The target was the tRNA-specific adenosine deaminase of Dialister, an enzyme of the family that converts adenosine to inosine in tRNA.

Target sequence: MTDTEYMQIALDEAQKAYHEGEIPIGAVLVYKDIILAADHNRCEATFDPTSHAEVNVIRAASHFLSKWRLTDTRLYVTIEPCPMCAGAIMNARIPHLIYGAANPLYGGIDSCFHIGEGMANHTLDITSGILKEKCQTLMDDFFIHRRK

The site combined a helical face, running from Gln8 to Glu20, with strands bearing Tyr31, Ile34, Ile35, Leu36 and Ala38. A loop contributed Lys32 and Asp33, while Met1 and Phe64 lay at the margins.

Starting binder: RKEEIEEIEEEIRLEVSSMMRMASIYAINIANYFAKIEESEEEGDEEEYEELIEDFELMLRVFKYFMGNDVKRIVEKLKKLKKLQ

Computed backbone of the complex, before any changes:
Amino acid sequence: MTDTEYMQIALDEAQKAYHEGEIPIGAVLVYKDIILAADHNRCEATFDPTSHAEVNVIRAASHFLSKWRLTDTRLYVTIEPCPMCAGAIMNARIPHLIYGAANPLYGGIDSCFHIGEGMANHTLDITSGILKEKCQTLMDDFFIHRRK
Amino acid sequence: RKEEIEEIEEEIRLEVSSMMRMASIYAINIANYFAKIEESEEEGDEEEYEELIEDFELMLRVFKYFMGNDVKRIVEKLKKLKKLQ
Repeated sequence: MTDTEYMQIALDEAQKAYHEGEIPIGAVLVYKDIILAADHNRCEATFDPTSHAEVNVIRAASHFLSKWRLTDTRLYVTIEPCPMCAGAIMNARIPHLIYGAANPLYGGIDSCFHIGEGMANHTLDITSGILKEKCQTLMDDFFIHRRK
Repeated sequence: RKEEIEEIEEEIRLEVSSMMRMASIYAINIANYFAKIEESEEEGDEEEYEELIEDFELMLRVFKYFMGNDVKRIVEKLKKLKKLQ
């Protein structure tokens, strides 16, 4: 399985979020060759401001592995994590973060903050731009068409 | 009414496509893990065999969870579509 194939699964989740009226961000957490979790943003459905795609897959994967340190995993997310999710990723000891499009207004990795740099107890390997245009287009379409 | 039906039909198409993509990935992984387990058994690598068995059980448990949830959501949408006729 390639990074693009895993990101397409995350993008599928983002598309489900779009149709549910959620901000269309999806995530996949992979342990070795096993997809442990695939989910999307659920803030509106759950009335929970922390129910971001990243947090949802971290929680599910932790339950499946019966541990909270996810050291043998890769996290795929369609949009650059915000500061909250970047902190959750670091706290979970996830070594590899792969994201699609930047989040220029809120991004915690490279846009507004640089969470994961200079941290004493964990090193985060970052890959960006996987299916970037598709991930960005879905976000753009959502905010253009969502006038409530 | 037609717009609501078309929207649900598009949601079902997305859910089915997503489920099939996930199922294809798991099918490949199941076949590969089964082959690795057989190889480790033939080579007598007890440590690798035990690790592969644990990972295989985990993989099957996760597969059951995801497929079960996908089917449930699709069935719910189909029931909603039937009510709209």

This 85-residue minibinder met the target with two helices. The first ran along the helical face and onto the strands, and the second covered target Leu36 and Phe64. Each mutant was made from the best design so far, called the baseline, and compared with it. All structures and binding effects here came from prediction, not from laboratory measurement.

## Mutant 1

The edits Leu58Glu, Val62Ile, Tyr65Trp and Arg73Leu were predicted to weaken binding greatly. Binder Leu58 had nestled against target Tyr31, Leu36 and Phe64, whereas glutamate only grazed Tyr31 and Leu65. Trp65 lost its hold on target Phe64, Ile62 added target Ile34, and Leu73 made no lasting contact. Placing a charge on a hydrophobic patch was a plausible cause, though no edit was tested alone.

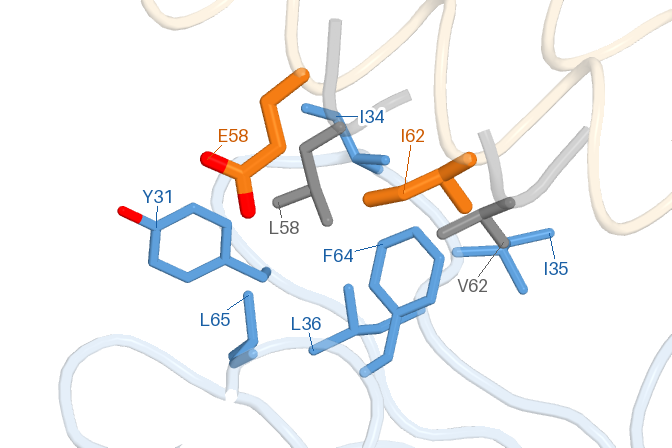
Val62Ile and Leu58Glu are shown near target Tyr31, Ile34, Leu36 and Phe64, with old side chains gray, new ones orange and target residues blue. Dashes in these pictures mark polar contacts in a single prediction; only those that persist from model to model count as bonds in the text.

## Mutant 2

Adding Glu11Pro, Leu14Val, Glu15Gln and Arg21Lys was expected to make little difference to binding. Pro11 and Val14 still rested on target His19. Gln15 gave up a salt bridge to target Lys16 but also escaped the like charge of Glu20, changes that may have offset each other. Lys21 left target Gln8 yet preserved the salt bridge to Asp12, suggesting that either positive side chain could serve.

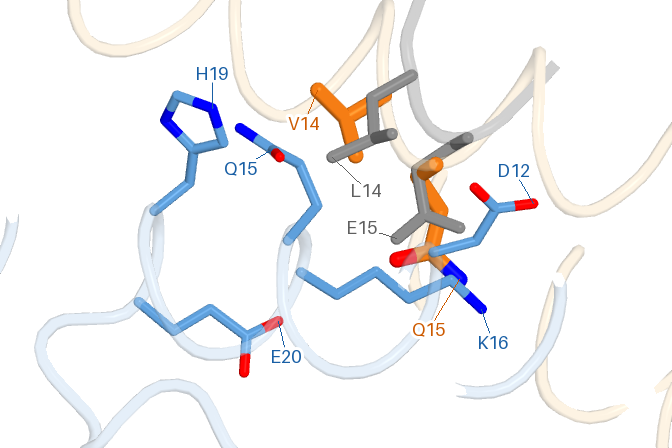
Leu14Val and Glu15Gln are shown with target Gln15, Lys16, His19 and Glu20.

## Mutant 3

The predicted effect of Met22Leu, Met59Lys, Val62Thr and Asp70Asn on affinity was detrimental. Leu22 kept target Ile9 but lost Ile35, and the more polar Thr62 kept target Phe64 but lost Leu36. Lys59 gained a salt bridge and a backbone hydrogen bond with target Asp33, while Asn70 merely brushed target Lys16. The new polar contacts apparently did not repay the thinner hydrophobic packing.

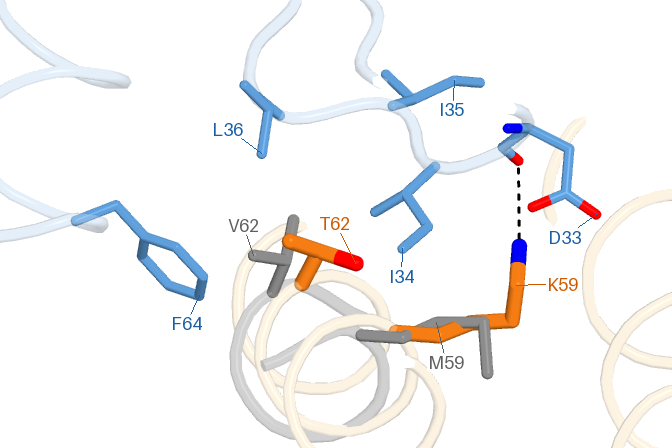
Val62Thr and Met59Lys are shown with target Asp33, Ile34, Leu36 and Phe64.

## Mutant 4

With Arg21Asn, Ile25Trp, Asp55Gln and Tyr65Met, the estimated affinity was far below that of the baseline. Asn21 could not replace the salt bridge to target Asp12, and Gln55 touched target Lys32 without pairing charges with it. Bulky Trp25 traded target Ile9 for Tyr6, while Met65 stayed on target Phe64. Losing charge pairs at opposite ends of the site probably contributed.

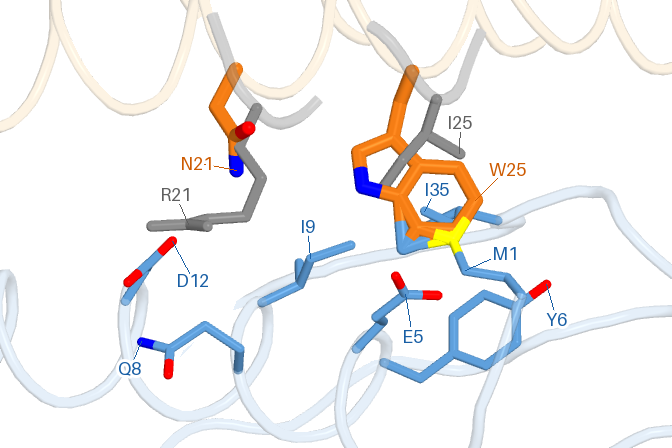
Ile25Trp and Arg21Asn are shown with target Met1, Tyr6, Ile9, Asp12 and Ile35.

## Mutant 5

Once Met59Trp and Arg61Asp were introduced, the modelled affinity fell sharply. Trp59 still lay on target Ile34 and also reached Asp33, and binder position 61 only skimmed target Phe64 before and after. These contacts did not explain the drop. The large indole may have fitted poorly, or aspartate, a poor helix former, may have unsettled the second helix.

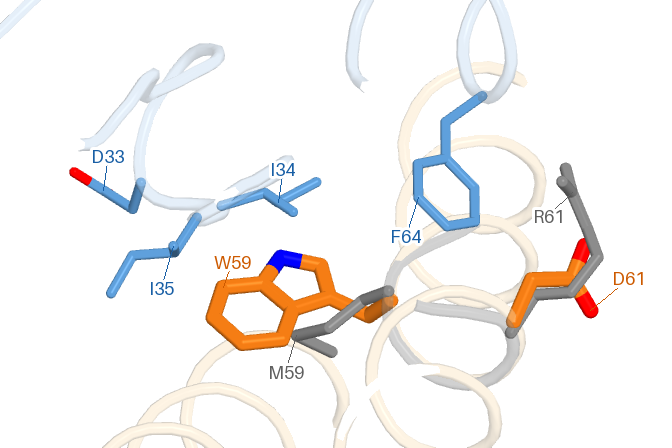
Met59Trp and Arg61Asp are shown with target Asp33, Ile34 and Phe64.

## Mutant 6

The mutant carrying Tyr26Ile and Glu51Gln roughly matched the baseline in predicted binding. Binder Tyr26 had hydrogen-bonded to the backbone of target Ile35, and Glu51 had formed a salt bridge with target Lys32. Both interactions disappeared at little apparent cost, perhaps in part because binder Asp55 still paired with that lysine.

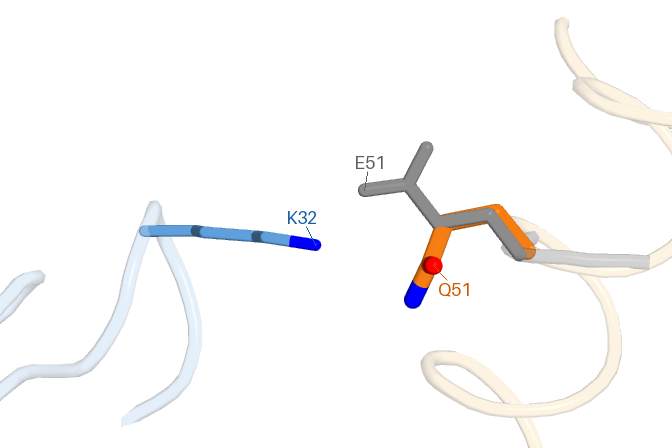
Glu51Gln is shown beside target Lys32.

## Mutant 7

The best guess for Tyr26Asn, Tyr33Arg, Met59Pro and Tyr65Arg was that they weakened binding. Asn26 retained the hydrogen bond to the target Ile35 backbone, and Pro59 and Arg65 still touched target Ile34 and Phe64, respectively. However, Arg33 abandoned target Ile34, and binder Asp55 lost its salt bridge to target Lys32. Proline cannot donate a backbone hydrogen bond, so it may have distorted the helix near Asp55.

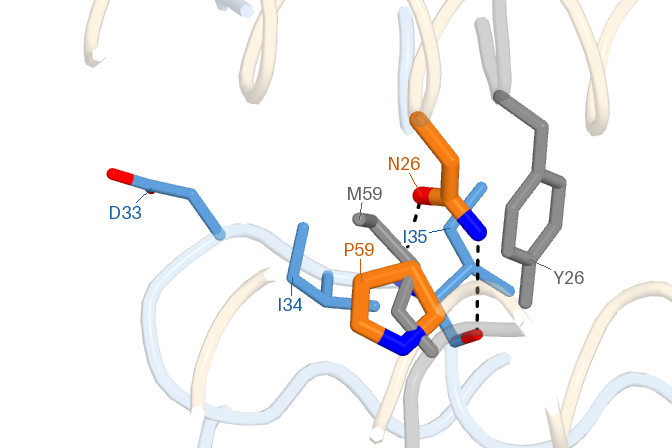
Tyr26Asn and Met59Pro are shown with target Asp33, Ile34 and Ile35.

## Mutant 8

Adding Glu10Arg, Arg21Asp, Tyr33Pro and Tyr65Phe was expected to make binding much weaker. No reliable bound arrangement emerged, so new contacts could not be read. On chemical grounds, Asp21 would have faced the like charge of target Asp12, and Pro33 would have interrupted the first helix while removing a ring from target Ile34. Either could have done the damage.

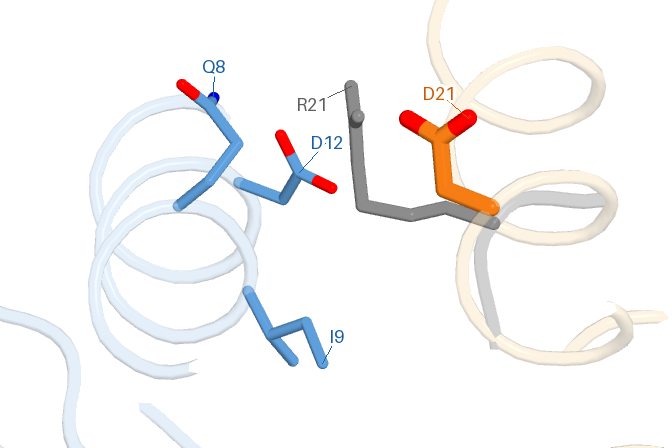
Arg21Asp is shown near target Gln8, Ile9 and Asp12, with the mutant laid onto the baseline's pose.

## Mutant 9

For Asp70Glu and Arg73Glu, no appreciable effect on affinity was expected. The longer Glu70 reached a salt bridge with target Lys16 but also approached the negative Glu13. Glu73 removed a positive charge from near that lysine and found no partner. On this mixed-charge surface, attraction and repulsion may have cancelled.

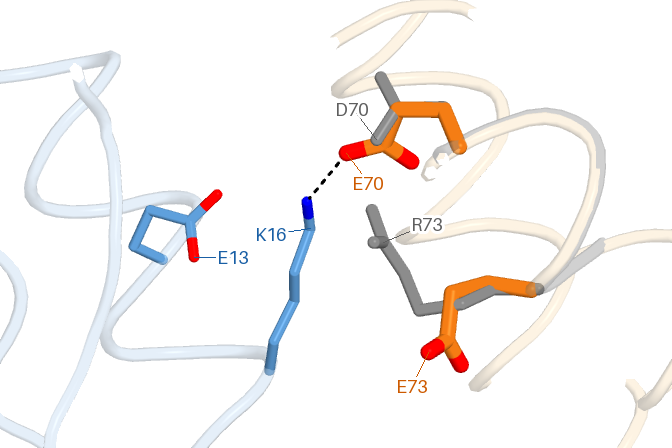
Asp70Glu and Arg73Glu are shown with target Glu13 and Lys16.

## Mutant 10

The affinity of the Ile25Val and Met59Leu mutant was estimated to be higher than that of the baseline. The smaller Val25 kept target Met1 and Ile35 while releasing Ile9, and Leu59 covered target Ile34 as methionine had. Nearby, binder Met22 reached target Ala38 and binder Tyr26 settled against target Ile35. Compact hydrophobic side chains may have let the helices seat better, though neither edit could be credited alone. Both were carried into the new baseline.

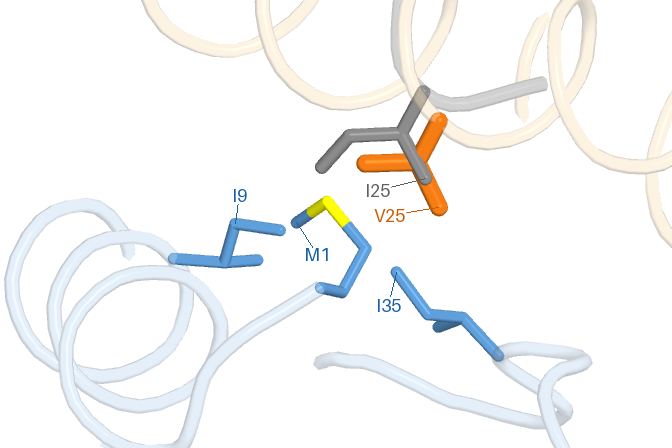
Ile25Val is shown with target Met1, Ile9 and Ile35.

## Mutant 11

With Glu7Leu, Glu10Thr, Glu11Gln and Phe66Gln introduced, the computed affinity rose. Binder Leu7 and Thr10 now pressed against target His19, which the glutamates there had missed or only grazed, and Gln11 hydrogen-bonded to its backbone. Gln66 surrendered the phenylalanine's packing on target Leu36, Ala37 and Phe64. A closer, less acidic fit around His19 may have outweighed that loss, but the edits were not separated. All four entered the baseline.

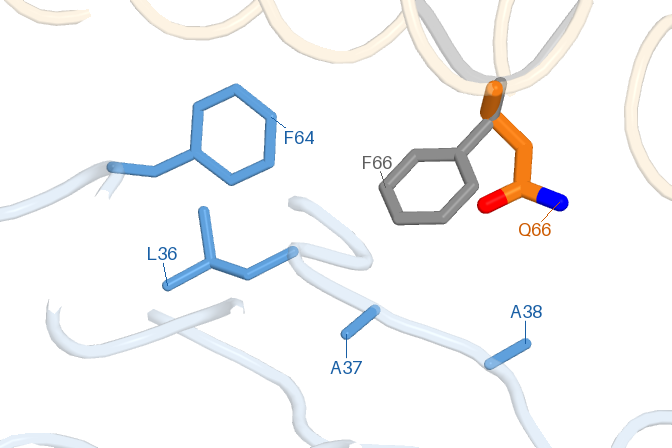
Phe66Gln is shown with target Leu36, Ala37, Ala38 and Phe64.

## Mutant 12

Predicted binding of the Met22Leu and Asn29Ala mutant paralleled the baseline. Leu22 touched target Ile9, Ile35 and Ala38, just as methionine did in the current baseline, which made it a less likely culprit in mutant 3. Ala29 dropped the hydrogen bond to the backbone of target Asp33, so that bond appeared dispensable.

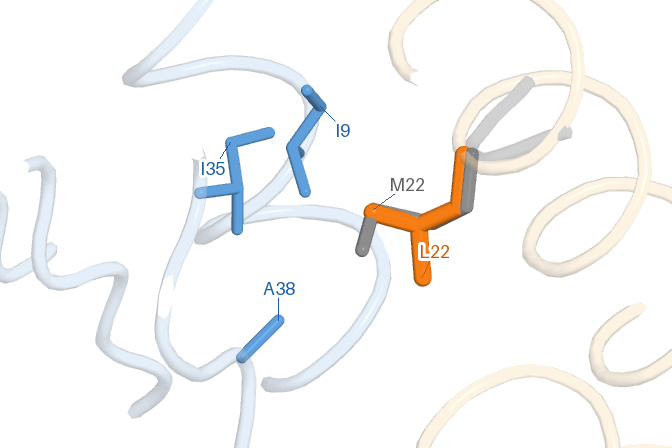
Met22Leu is shown with target Ile9, Ile35 and Ala38.

## Mutant 13

Gln11Val, Arg21Glu, Tyr33Asn and Leu58Gly were predicted to weaken binding severely. The complex could not be modelled with confidence, so only the old contacts offered clues. The edits removed the side chain bonded to target His19, the ring lying on target Asp33 and Ile34, and the leucine filling the patch at target Leu36. As in mutant 8, an acid also replaced the partner of target Asp12.

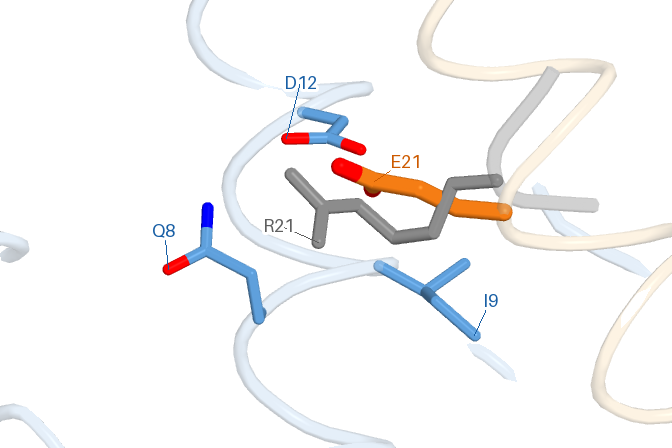
Arg21Glu is shown near target Gln8, Ile9 and Asp12, with the mutant laid onto the baseline's pose.

## Mutant 14

Adding Ile28Arg and Glu76Ala was expected to leave binding about the same. Neither original binder residue had held a steady contact with the target. Arg28 reached target Met1, while Ala76 stayed clear. An extra touch on the end of the target chain seemed to be worth little.

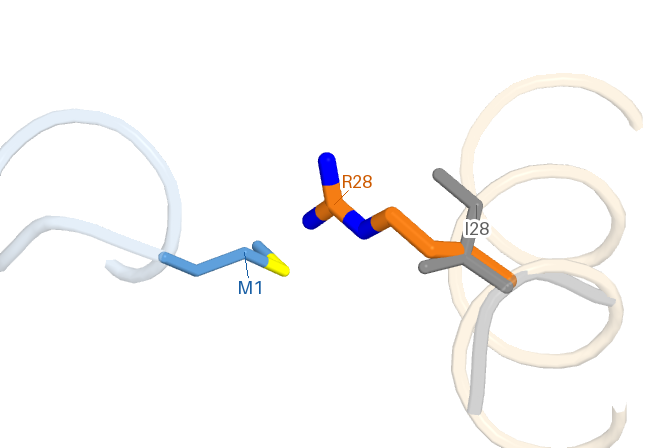
Ile28Arg is shown beside target Met1.

## Mutant 15

The computed effect of Gln11Tyr, Arg21Tyr, Val25Ile and Val62Met was strongly detrimental. Tyr11 left target His19 for Lys16 and Glu20. Tyr21 lay on target Gln8 and Ile9 and bonded to the Glu5 backbone, but lost the salt bridge to Asp12. Ile25 exchanged target Ile35 for Ile9, and Met62 added target Ile34. The fresh contacts apparently could not replace the old, and again a large decline accompanied loss of the positive charge at binder position 21.

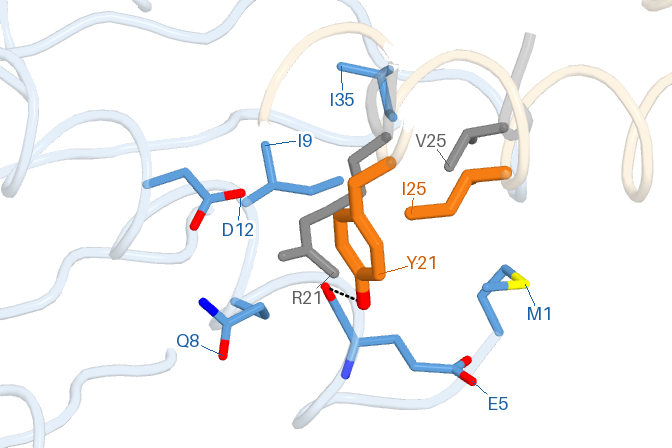
Arg21Tyr and Val25Ile are shown with target Glu5, Gln8, Ile9, Asp12 and Ile35.

## Mutant 16

The Glu51Lys and Leu58Trp mutant had an estimated affinity lower than the baseline's. Lys51 lost the salt bridge to target Lys32. Trp58 spread onto target Ile34 and Leu65 but left Phe64, and binder Tyr33 lost its hydrogen bond to target Asp33 and its packing on Ile34. Since mutant 6 had tolerated losing that salt bridge, crowding by tryptophan was a reasonable suspect, although the reversed charge could also have mattered.

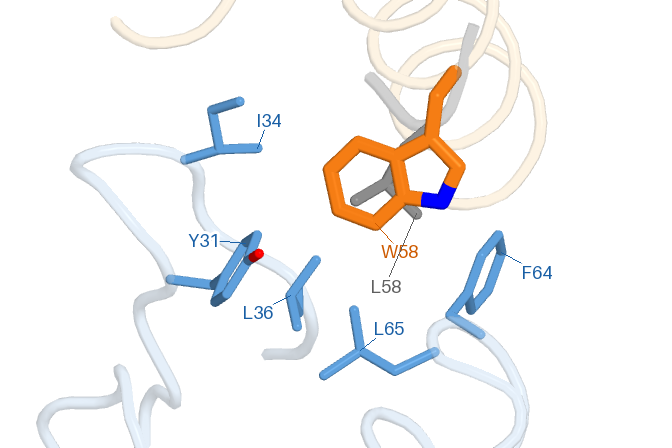
Leu58Trp is shown with target Tyr31, Ile34, Leu36, Phe64 and Leu65.

## Mutant 17

With Ser18Ala and Leu52Asn introduced, the predicted affinity held roughly steady. Ala18 gave up the serine's hydrogen bond to target Lys16 but fitted against both Lys16 and Asp12. Binder position 52 made no lasting contact in either form. A small side chain appeared to suffice at position 18, with or without a hydroxyl.

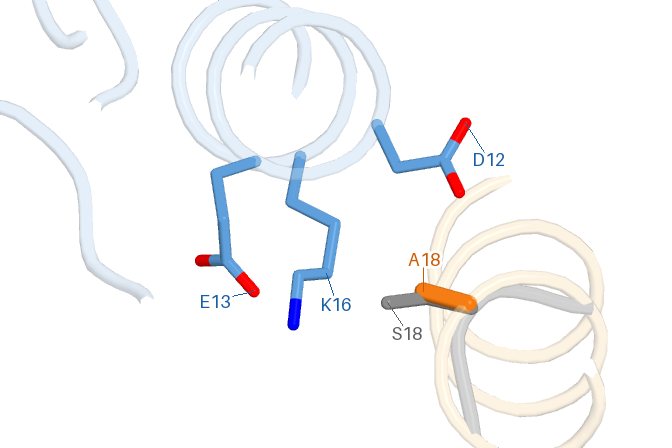
Ser18Ala is shown with target Asp12, Glu13 and Lys16.

## Mutant 18

In predicted binding, the Asn29Ser and Asp55Val mutant fell far short of the baseline. Ser29 preserved the hydrogen bond to the backbone of target Asp33, although binder Tyr33 lost its own bond to that residue. Val55 forfeited both packing and the salt bridge with target Lys32 and scarcely reached Ile34. Because position 29 had tolerated alanine, losing Asp55 was the likelier cause, consistent with mutant 4.

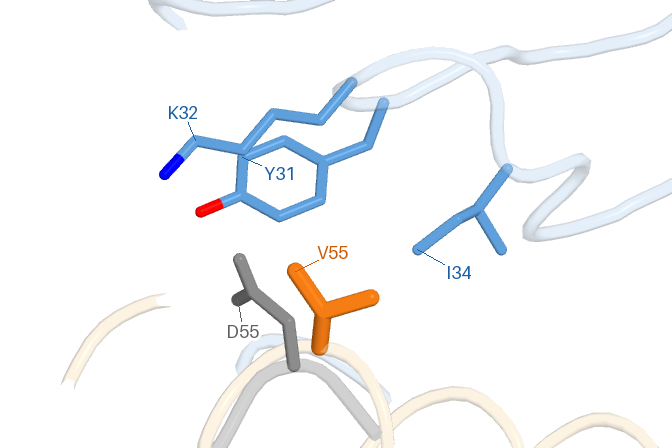
Asp55Val is shown with target Tyr31, Lys32 and Ile34.

## The resulting design

The best design overall was mutant 11, which carried Glu7Leu, Glu10Thr, Glu11Gln, Ile25Val, Met59Leu and Phe66Gln. It was predicted to bind far better than the starting binder, and its interface was modelled with confidence.

Final binder: RKEEIELIETQIRLEVSSMMRMASVYAINIANYFAKIEESEEEGDEEEYEELIEDFELLLRVFKYQMGNDVKRIVEKLKKLKKLQ

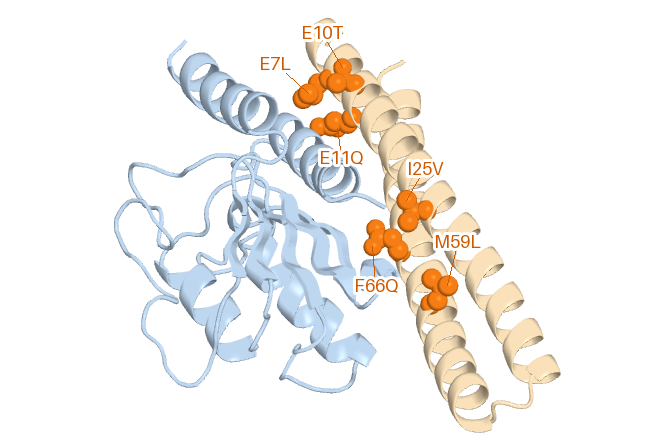
The whole final complex is shown with the target pale blue, the binder pale orange and the side chains that differ from the start as orange spheres.

## What the target wanted

The predictions favored a hydrophobic center flanked by complementary charges, though edits always came in groups and single-position lessons remained inferences. The clearest charge preferences were arginine or lysine at binder position 21, facing target Asp12, and aspartate at binder position 55, facing target Lys32.

Between them, the predictions favored moderately sized aliphatic side chains on the binder: methionine or leucine at 22 and valine at 25 around target Ile35, leucine at 59 on target Ile34, and leucine at 58 with valine at 62 on target Leu36 and Phe64. Binder Tyr33 and Tyr65 seemed worth keeping, since every mutant that replaced either fared worse. Around target His19, the favored set was binder Leu7, Thr10 and Gln11 in place of glutamates.

The hydrogen bonds from binder positions 18, 26 and 29 and the salt bridge from 51 looked optional. The predictions argued against removing or reversing the charges at 21 and 55, putting charge or tryptophan into the hydrophobic center, and placing proline in the middle of either helix.